# Reshaping an antibody interface against a DUF3846 protein

The target is a protein containing a DUF3846 domain, and the binder is an antibody Fv.

Target sequence: MFYVLINSKGIDIRESKKMLTLKEMQNLVGIEGEPAYIEVASYQSFSDKSITMICDEEFLMKECQPTCKTIEGTVIHGQVLIVGTNAKKDDFDLLTGEQVLIVRREVLLARLLRPR

Starting Fv: VH: EVKLLESGGGLVQPGGSQKLSCAASGFSLFFFRLSWVRQAPGKGLEWIGEINLIYGTTNYTPSLKDKFIISRDNAKNTLYLQMSKVRSEDTALYYCARQHLRALRYWGQGTTLTVSS VL: DIVMTQAAFSNPVTLGTSASISCRSSKSYQSEKESKYFYWYLQKPGQSPQLLIYQLSKRASGVPDRFSSSGSGTDFTLRISRVEAEDVGVYYCAQSFQYLITFGGGTKLEIK

The predicted pose of the binder on its target:
């Protein structure tokens, strides 16, 4: 089973046997070694509706690069975590290999924007 | 499609208690911050508070903290606003709203609470 | 708490001309990043509020490009070019820099 981490360098697909804890998710999304206060940035926007994008809620306040866009065109900065949702259990899930392929096809990567 | 439907308003006596409901469809409450916002007749918007079930936390406008309790029912995908010791200044239209990227992006149509004078 | 201050009424405008709505924060937003937790909402007569602008300057889905927003420090402005009759309503600024959301008092846009 998998989760996906996206940063300014690209897509990092990681294997895991257990679903990440909230603390692990906060650390993975965190910037400069500080755990994030996480937020769902994109919900049911992939063709597989259980695939979900998570970001740092405070990324606008931090020194971080553009990484992803939402389907609505909002640019997300910082490290982005992609996992599944399990609405019946009110919980996040790991991704299957098929879901990872969907993520690779459908995720909108942001271009690095230079300051003017 | 994201929908929010408030209910449970109506006429209530001063000093009484009331519980408002917000039925959500198109998403699970667990994954989002949800807020209650009220609007007294002829007045502006006042944020009451929010719930975030990812963290198991609630936050309130400090002056309203002891008056309101935000809760939910998992089985019904429904958000609640519990009020106590209502007064005439609690007469308002009460909205629920779903937060996305720190904005209140989706709003219900509201339910009116009237506190008899 | 952060207080957001708006005049209760805009200057009445002629259809097709430009309007500006001002909002002043009691907190001075010293960086461009802090200013991004700034929002505009529109409440049309008889309707629920709707998100107009998020992240200081981003238009919500379906919002025409004649709406623009900018600001820094304590001063924030919503600009509406070529005002249309459907733009009538009350405009609320808001901030969410901390976990508390604070609305301005609202500015009613009036047509001459």
């Amino acid at each position: 089973m998998f989760y996906v981490l996206i940063n300014s360098k690209g897509i990092d697909i990681r294997e895991s046997k257990k679903m990440l804890t909230l603390k692990e998710m906060q650390n993975l999304v965190g910037i400069e070694g500080e755990p994030a206060y996480i937020e769902v940035a994109s919900y049911q926007s992939f063709s597989d509706k259980s695939i979900t994008m998570i970001c740092d809620e405070e990324f606008l306040m931090k020194e971080c690069q553009p990484t992803c866009k939402t389907i609505e065109g909002t640019v997300i900065h910082g490290q982005v975590l992609i996992v599944g949702t399990n609405a019946k259990k009110d919980d996040f899930d790991l991704l299957t290999g098929e879901q990872v392929l969907i993520v690779r096809r459908e995720v909108l990567l942001a271009r690095l924007l230079r300051p003017r | 499609e994201v929908k929010l439907l408030e209910s449970g308003g109506g006429l209530v006596q001063p000093g009484g208690s009331q519980k408002l409901s917000c039925a959500a469809s198109g998403f699970s409450l667990f994954f989002f911050r949800l807020s209650w916002v009220r609007q007294a007749p002829g007045k502006g918007l006042e944020w009451i508070g929010e719930i975030n079930l990812i963290y198991g936390t609630t936050n309130y406008t400090p002056s309203l903290k002891d008056k309101f309790i935000i809760s939910r029912d998992n089985a019904k995908n429904t958000l609640y606003l519990q009020m106590s010791k209502v007064r005439s200044e609690d007469t308002a239209l009460y909205y629920c709203a779903r937060q996305h990227l720190r904005a209140l992006r989706y709003w219900g149509q509201g339910t009116t609470l009237t506190v008899s004078s | 708490d952060i207080v957001m201050t708006q005049a209760a009424f805009s200057n009445p405008v002629t259809l097709g001309t430009s309007a500006s709505i001002s909002c002043r924060s009691s907190k001075s937003y010293q960086s461009e990043k802090e200013s991004k937790y700034f929002y505009w909402y529109l409440q049309k007569p008889g309707q629920s509020p709707q998100l107009l602008i998020y992240q200081l300057s981003k238009r919500a889905s379906g919002v025409p490009d004649r709406f623009s927003s900018s600001g820094s420090g304590t001063d924030f402005t919503l600009r509406i070019s070529r005002v249309e009759a459907e733009d009538v309503g009350v405009y609320y600024c808001a901030q969410s820099f901390q976990y508390l959301i604070t609305f301005g008092g609202g500015t009613k846009l009036e047509i001459k």

The site combines an acidic patch (Glu57, Glu58, Glu63), neighbouring hydrophobic residues (Phe59, Leu60, Met61), a strand running from Ile38 to Ala41, and a surface around Tyr43, Asp90 and Phe92. Numbering is sequential along each chain, not by an antibody scheme.

All structures here are predictions, and the binding outcomes are computed from them rather than measured. Each variant is compared with its parent, the best design so far.

## 1. Heavy-chain R33F

Heavy-chain Arg33, in CDR-H1, forms a salt bridge with target Glu57. With phenylalanine there, predicted affinity falls sharply, and the parent stays. The ring lies against target Tyr37, but the bridge is gone, as is a hydrogen bond from light-chain Tyr99 to target Glu58. Aromatic contact is probably poor compensation for a charge pair.

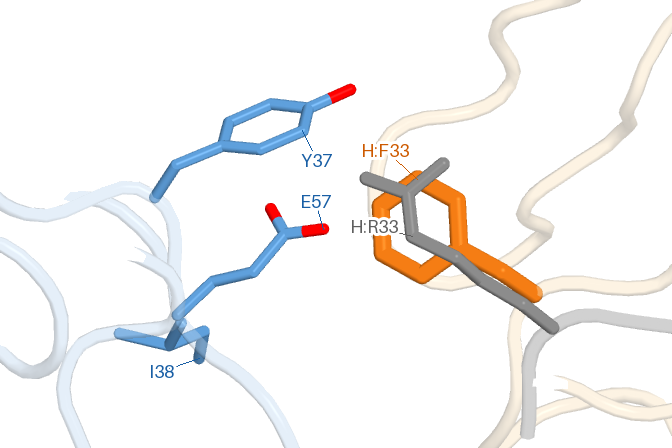
Heavy-chain R33F beside target Tyr37 and Glu57, with the old side chain gray, the new one orange and target residues blue. Throughout, dashed lines are the polar contacts of just the one model drawn; the description keeps to bonds found in a majority of the models.

## 2. Heavy-chain F27M and R102S, light-chain Y37H

Heavy-chain Phe27 rests on target Tyr43, heavy-chain Arg102 in CDR-H3 pairs with target Glu57, and light-chain Tyr37 meets target Met61. Replacing all three brings a large predicted loss and is discarded. The methionine and histidine keep their partners, while the serine has no steady contact. The missing salt bridge is the likeliest cause, though it is not tested alone.

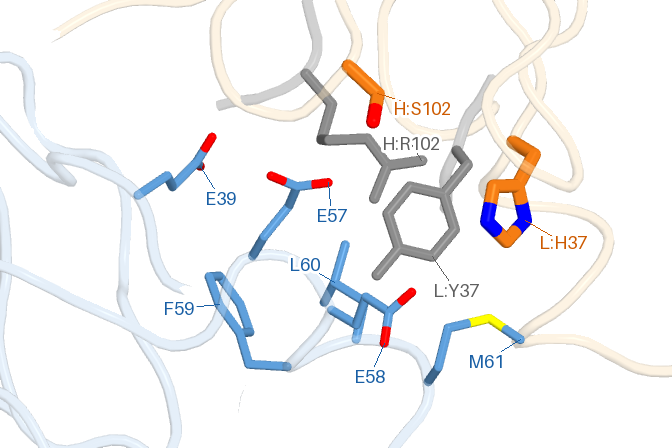
Light-chain Y37H and heavy-chain R102S near target Glu57, Glu58 and Met61.

## 3. Light-chain Y99F

Light-chain Tyr99, in CDR-L3, touches target Tyr37 and hydrogen-bonds to target Glu58. Removing its hydroxyl leaves predicted affinity about level, so the parent stands. Phenylalanine keeps the ring contact without the hydrogen bond, suggesting that this bond contributes little.

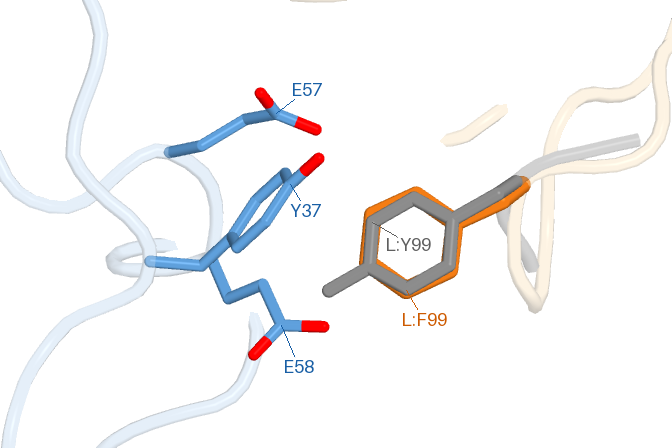
Light-chain Y99F beside target Tyr37 and Glu58.

## 4. Light-chain E34T

Light-chain Glu34, in CDR-L1, lies against target Met61. Threonine makes no appreciable difference to the prediction and is not kept. The shorter side chain loses touch with the target, so the original contact appears dispensable.

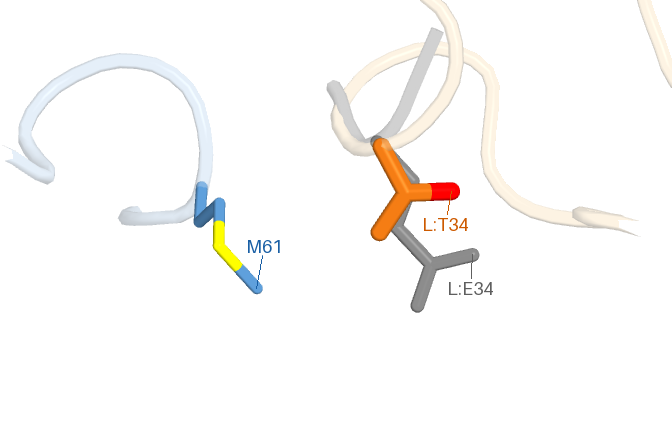
Light-chain E34T near target Met61.

## 5. Heavy-chain R33K

Lysine now replaces the heavy-chain arginine that pairs with target Glu57. Predicted affinity rises, and this variant becomes the parent. Lys33 preserves the bridge, and heavy-chain Arg102 now engages target Glu58 too, although heavy-chain Arg72 releases target Asp90 and light-chain Tyr99 releases Glu58. Unlike phenylalanine, lysine retains the charge, and its slimmer tip may fit this acidic patch better than arginine's.

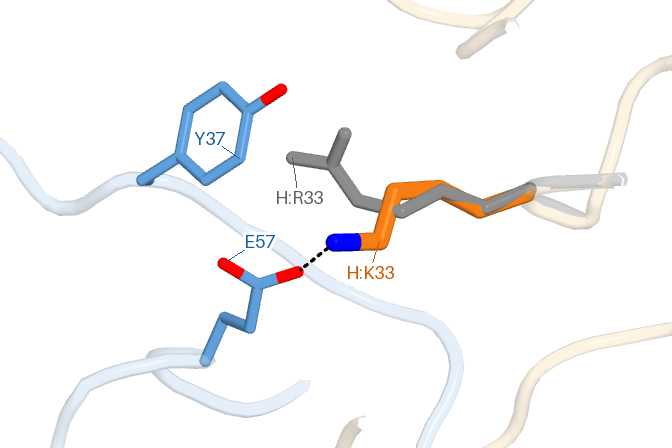
Heavy-chain R33K beside target Tyr37 and Glu57.

## 6. Heavy-chain H100N, R102G and R105D

In CDR-H3, His100 touches target Ala41 and hydrogen-bonds to its backbone, Arg102 bridges target Glu57 and Glu58, and Arg105 has no lasting contact. The combination gives a predicted loss and is dropped. Asn100 bonds to the backbone of target Val40 instead, Gly102 only grazes target Glu39, and Asp105 stays clear. Stripping positive charge from a loop facing glutamates plausibly explains the result.

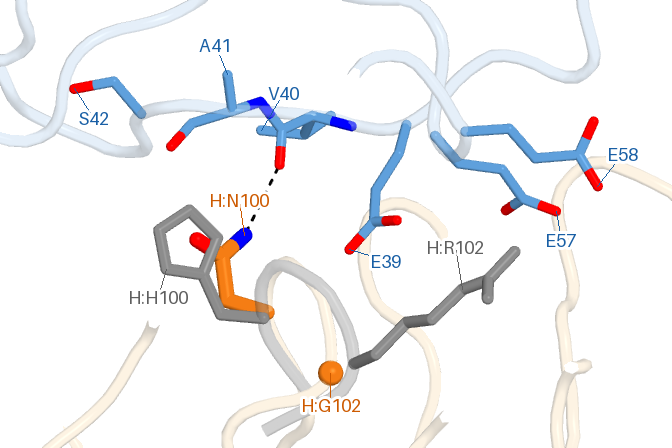
Heavy-chain H100N and R102G near target Val40, Ala41, Glu57 and Glu58.

## 7. Heavy-chain F30Y and F31Y, light-chain E34Q

Heavy-chain Phe30 covers target Asp90 and Asp91, while heavy-chain Phe31 sits among target Tyr43, Thr85, Ala87, Asp91 and Phe92. Light-chain Glu34 only brushes target Met61. Predicted affinity holds roughly steady, and the parent remains. Both tyrosines add hydrogen bonds to the target backbone, Tyr30 at Asp90 and Tyr31 around Asn86, while the glutamine makes no steady contact. The new bonds may merely repay the cost of taking hydroxyls out of water.

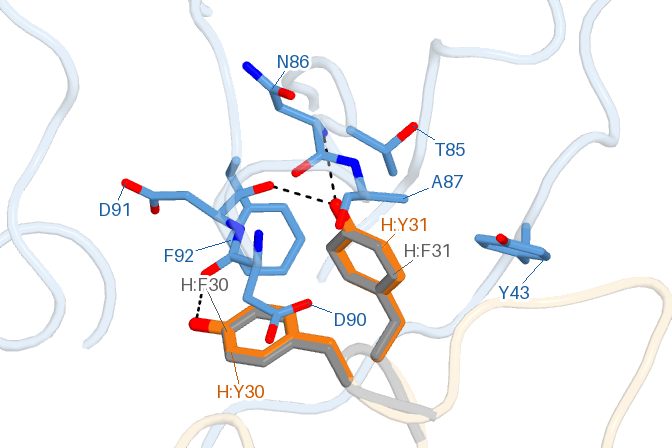
Heavy-chain F30Y and F31Y among target Tyr43, Asn86, Asp90, Asp91 and Phe92.

## 8. Heavy-chain F27I, light-chain E34Y and Y37V

Heavy-chain Phe27 contacts target Tyr43. Light-chain Glu34 skims target Met61, and light-chain Tyr37 lies against target Leu60 and Met61. A large predicted loss rules this variant out. The complex cannot be modelled with confidence, so there are no reliable new contacts to explain it.

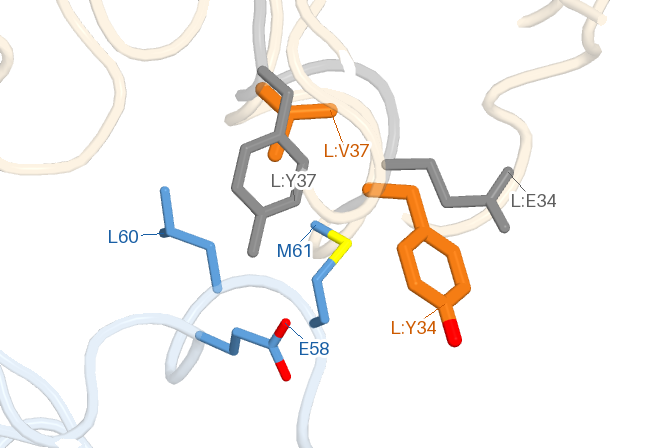
Light-chain Y37V and E34Y near target Leu60 and Met61.

## 9. Heavy-chain T57F and H100K, light-chain E34Y

Heavy-chain Thr57 in CDR-H2 and light-chain Glu34 make only glancing contact with target Tyr37 and Met61, respectively. Heavy-chain His100 bonds to the backbone of target Ala41. Predicted affinity drops steeply, and the parent is retained. Again the binding arrangement is uncertain. E34Y is shared with the previous variant, which makes it a suspect without establishing blame.

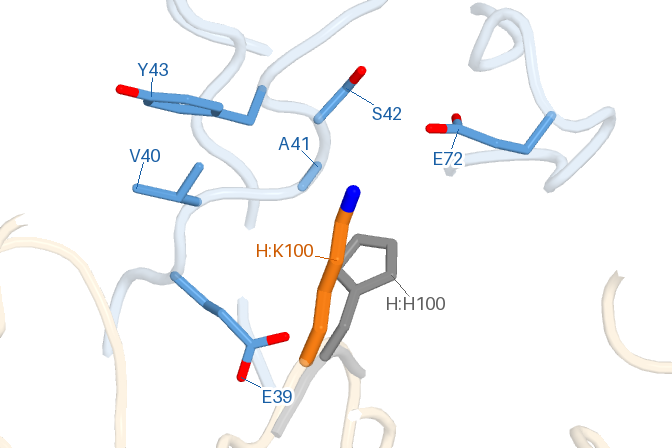
Heavy-chain H100K near target Glu39, Ala41 and Tyr43.

## 10. Heavy-chain S28T, light-chain Y99K

Heavy-chain Ser28 hydrogen-bonds to target Asp90, while light-chain Tyr99 has no steady partner in this parent. Together the changes yield a predicted gain, and both are carried forward. Thr28 touches target Ala87 and bonds through its own backbone to target Tyr43. Lys99 forms a salt bridge with target Glu58. Closer packing and better charge matching could each contribute.

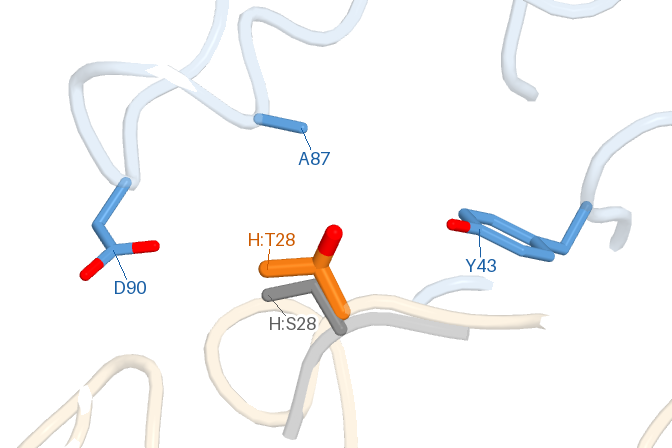
Heavy-chain S28T near target Tyr43, Ala87 and Asp90.

## 11. Heavy-chain F30W and F31H, light-chain Y37F

The two heavy-chain phenylalanines cover the target surface from Tyr43 to Asp90, Asp91 and Phe92, and light-chain Tyr37 meets target Leu60 and Met61. The result is a large predicted loss, so none of the changes survives. Trp30 spreads onto target Thr85 and Phe92, His31 lacks the contact with target Tyr43, and heavy-chain Thr28 loses its hold on Tyr43 and Ala87. Light-chain Phe37 keeps both partners, so disturbed CDR-H1 packing seems the likelier explanation.

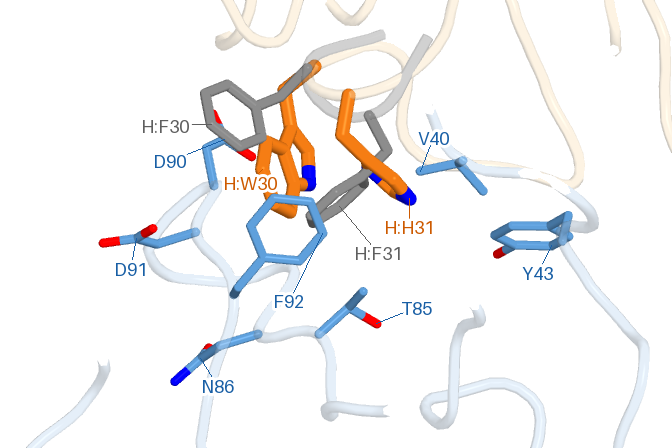
Heavy-chain F30W and F31H among target Tyr43, Thr85, Asp90 and Phe92.

## 12. Heavy-chain I54V, light-chain Y37L

Heavy-chain Ile54, in CDR-H2, contacts target Leu22 and Phe92, and light-chain Tyr37 contacts target Leu60 and Met61. Predicted affinity falls, leaving the parent in place. Both replacements keep those partners, though light-chain Lys33 loses Met61. The contacts say little here, but smaller side chains may fill the space less well.

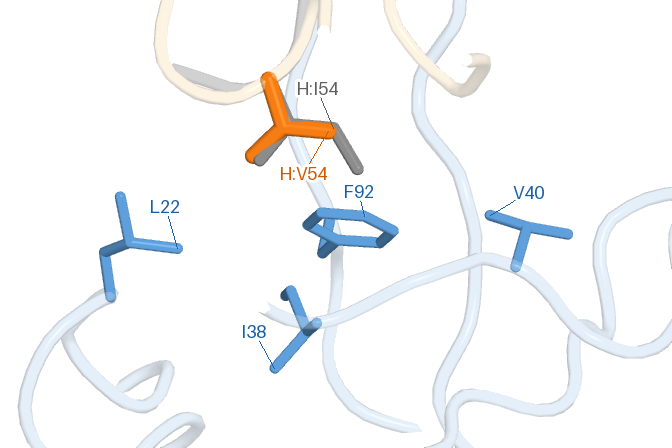
Heavy-chain I54V beside target Leu22 and Phe92.

## 13. Light-chain K33L

Light-chain Lys33 runs along target Leu60 and Met61 and forms a salt bridge with target Glu63. Leucine produces a predicted loss and is set aside. It touches Leu60 and Glu63 but cannot pair with the acid. Lysine probably suits this spot because it offers both a hydrocarbon stem and a charged tip.

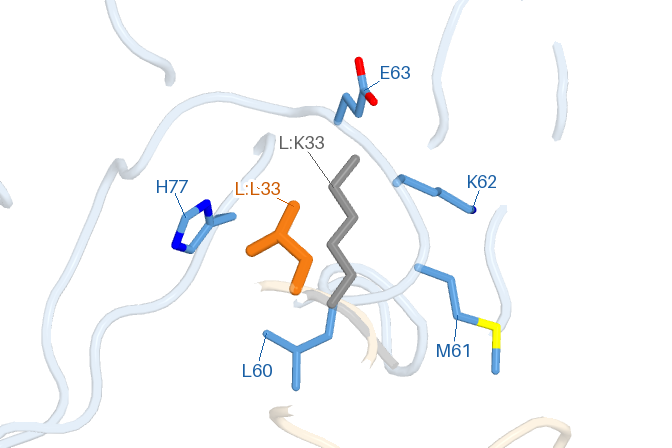
Light-chain K33L beside target Leu60, Met61 and Glu63.

## 14. Heavy-chain G56D, light-chain K36N and F97L

Heavy-chain Gly56 has no steady target contact, light-chain Lys36 touches target Leu60, and light-chain Phe97 touches target Met61. Predicted affinity rises, and all three changes are kept. Asn36 retains Leu60, neither Asp56 nor Leu97 engages the target steadily, and heavy-chain Leu101 gains contact with target Phe59. The interface may settle differently, but these contacts do not clearly account for the gain.

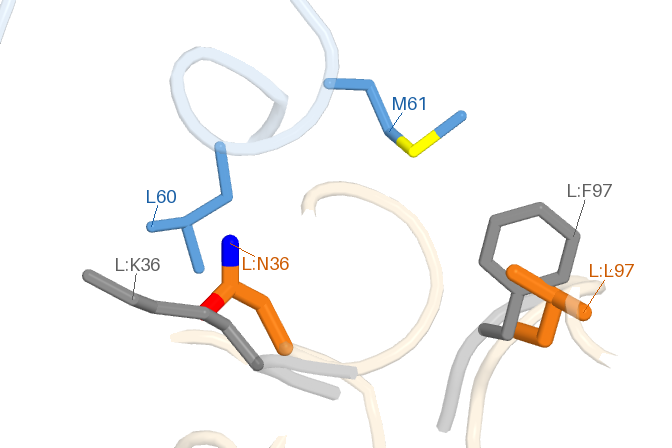
Light-chain K36N and F97L near target Leu60 and Met61.

## The resulting design

Variant 14 is the best overall, with a large predicted gain over the start and a confidently modelled interface. It carries heavy-chain S28T, R33K and G56D, and light-chain K36N, F97L and Y99K.

Final Fv: VH: EVKLLESGGGLVQPGGSQKLSCAASGFTLFFFKLSWVRQAPGKGLEWIGEINLIYDTTNYTPSLKDKFIISRDNAKNTLYLQMSKVRSEDTALYYCARQHLRALRYWGQGTTLTVSS VL: DIVMTQAAFSNPVTLGTSASISCRSSKSYQSEKESNYFYWYLQKPGQSPQLLIYQLSKRASGVPDRFSSSGSGTDFTLRISRVEAEDVGVYYCAQSLQKLITFGGGTKLEIK

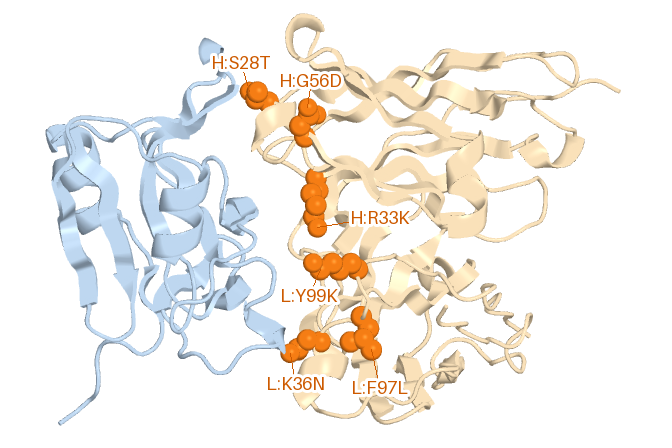
The final complex, with the target pale blue, the binder pale orange and side chains that differ from the start as orange spheres.

## What this target wants

The predictions favor positive charge facing target Glu57, Glu58 and Glu63, supplied by heavy-chain Lys33 and Arg102 and light-chain Lys33 and Lys99. The evidence is cleanest at position 33 of each chain, where single changes to hydrophobic residues lower predicted affinity.

They also favor aromatic packing from heavy-chain Phe27, Phe30 and Phe31 around target Tyr43, Asp91 and Phe92, with tyrosine apparently tolerated at 30 and 31. Heavy-chain Ile54 supplies hydrophobic contact with target Phe92, while heavy-chain Tyr55, His100 and Leu101 hydrogen-bond along the target's 38–41 strand. Light-chain Tyr37 is worth keeping against target Leu60 and Met61, since every variant replacing it shows a predicted loss, though always alongside other changes.

Avoid removing the basic residues that pair with the glutamates, and be wary of tryptophan and histidine together at heavy-chain 30 and 31, or tyrosine at light-chain 34. Extra hydrogen bonds alone do not guarantee a predicted gain.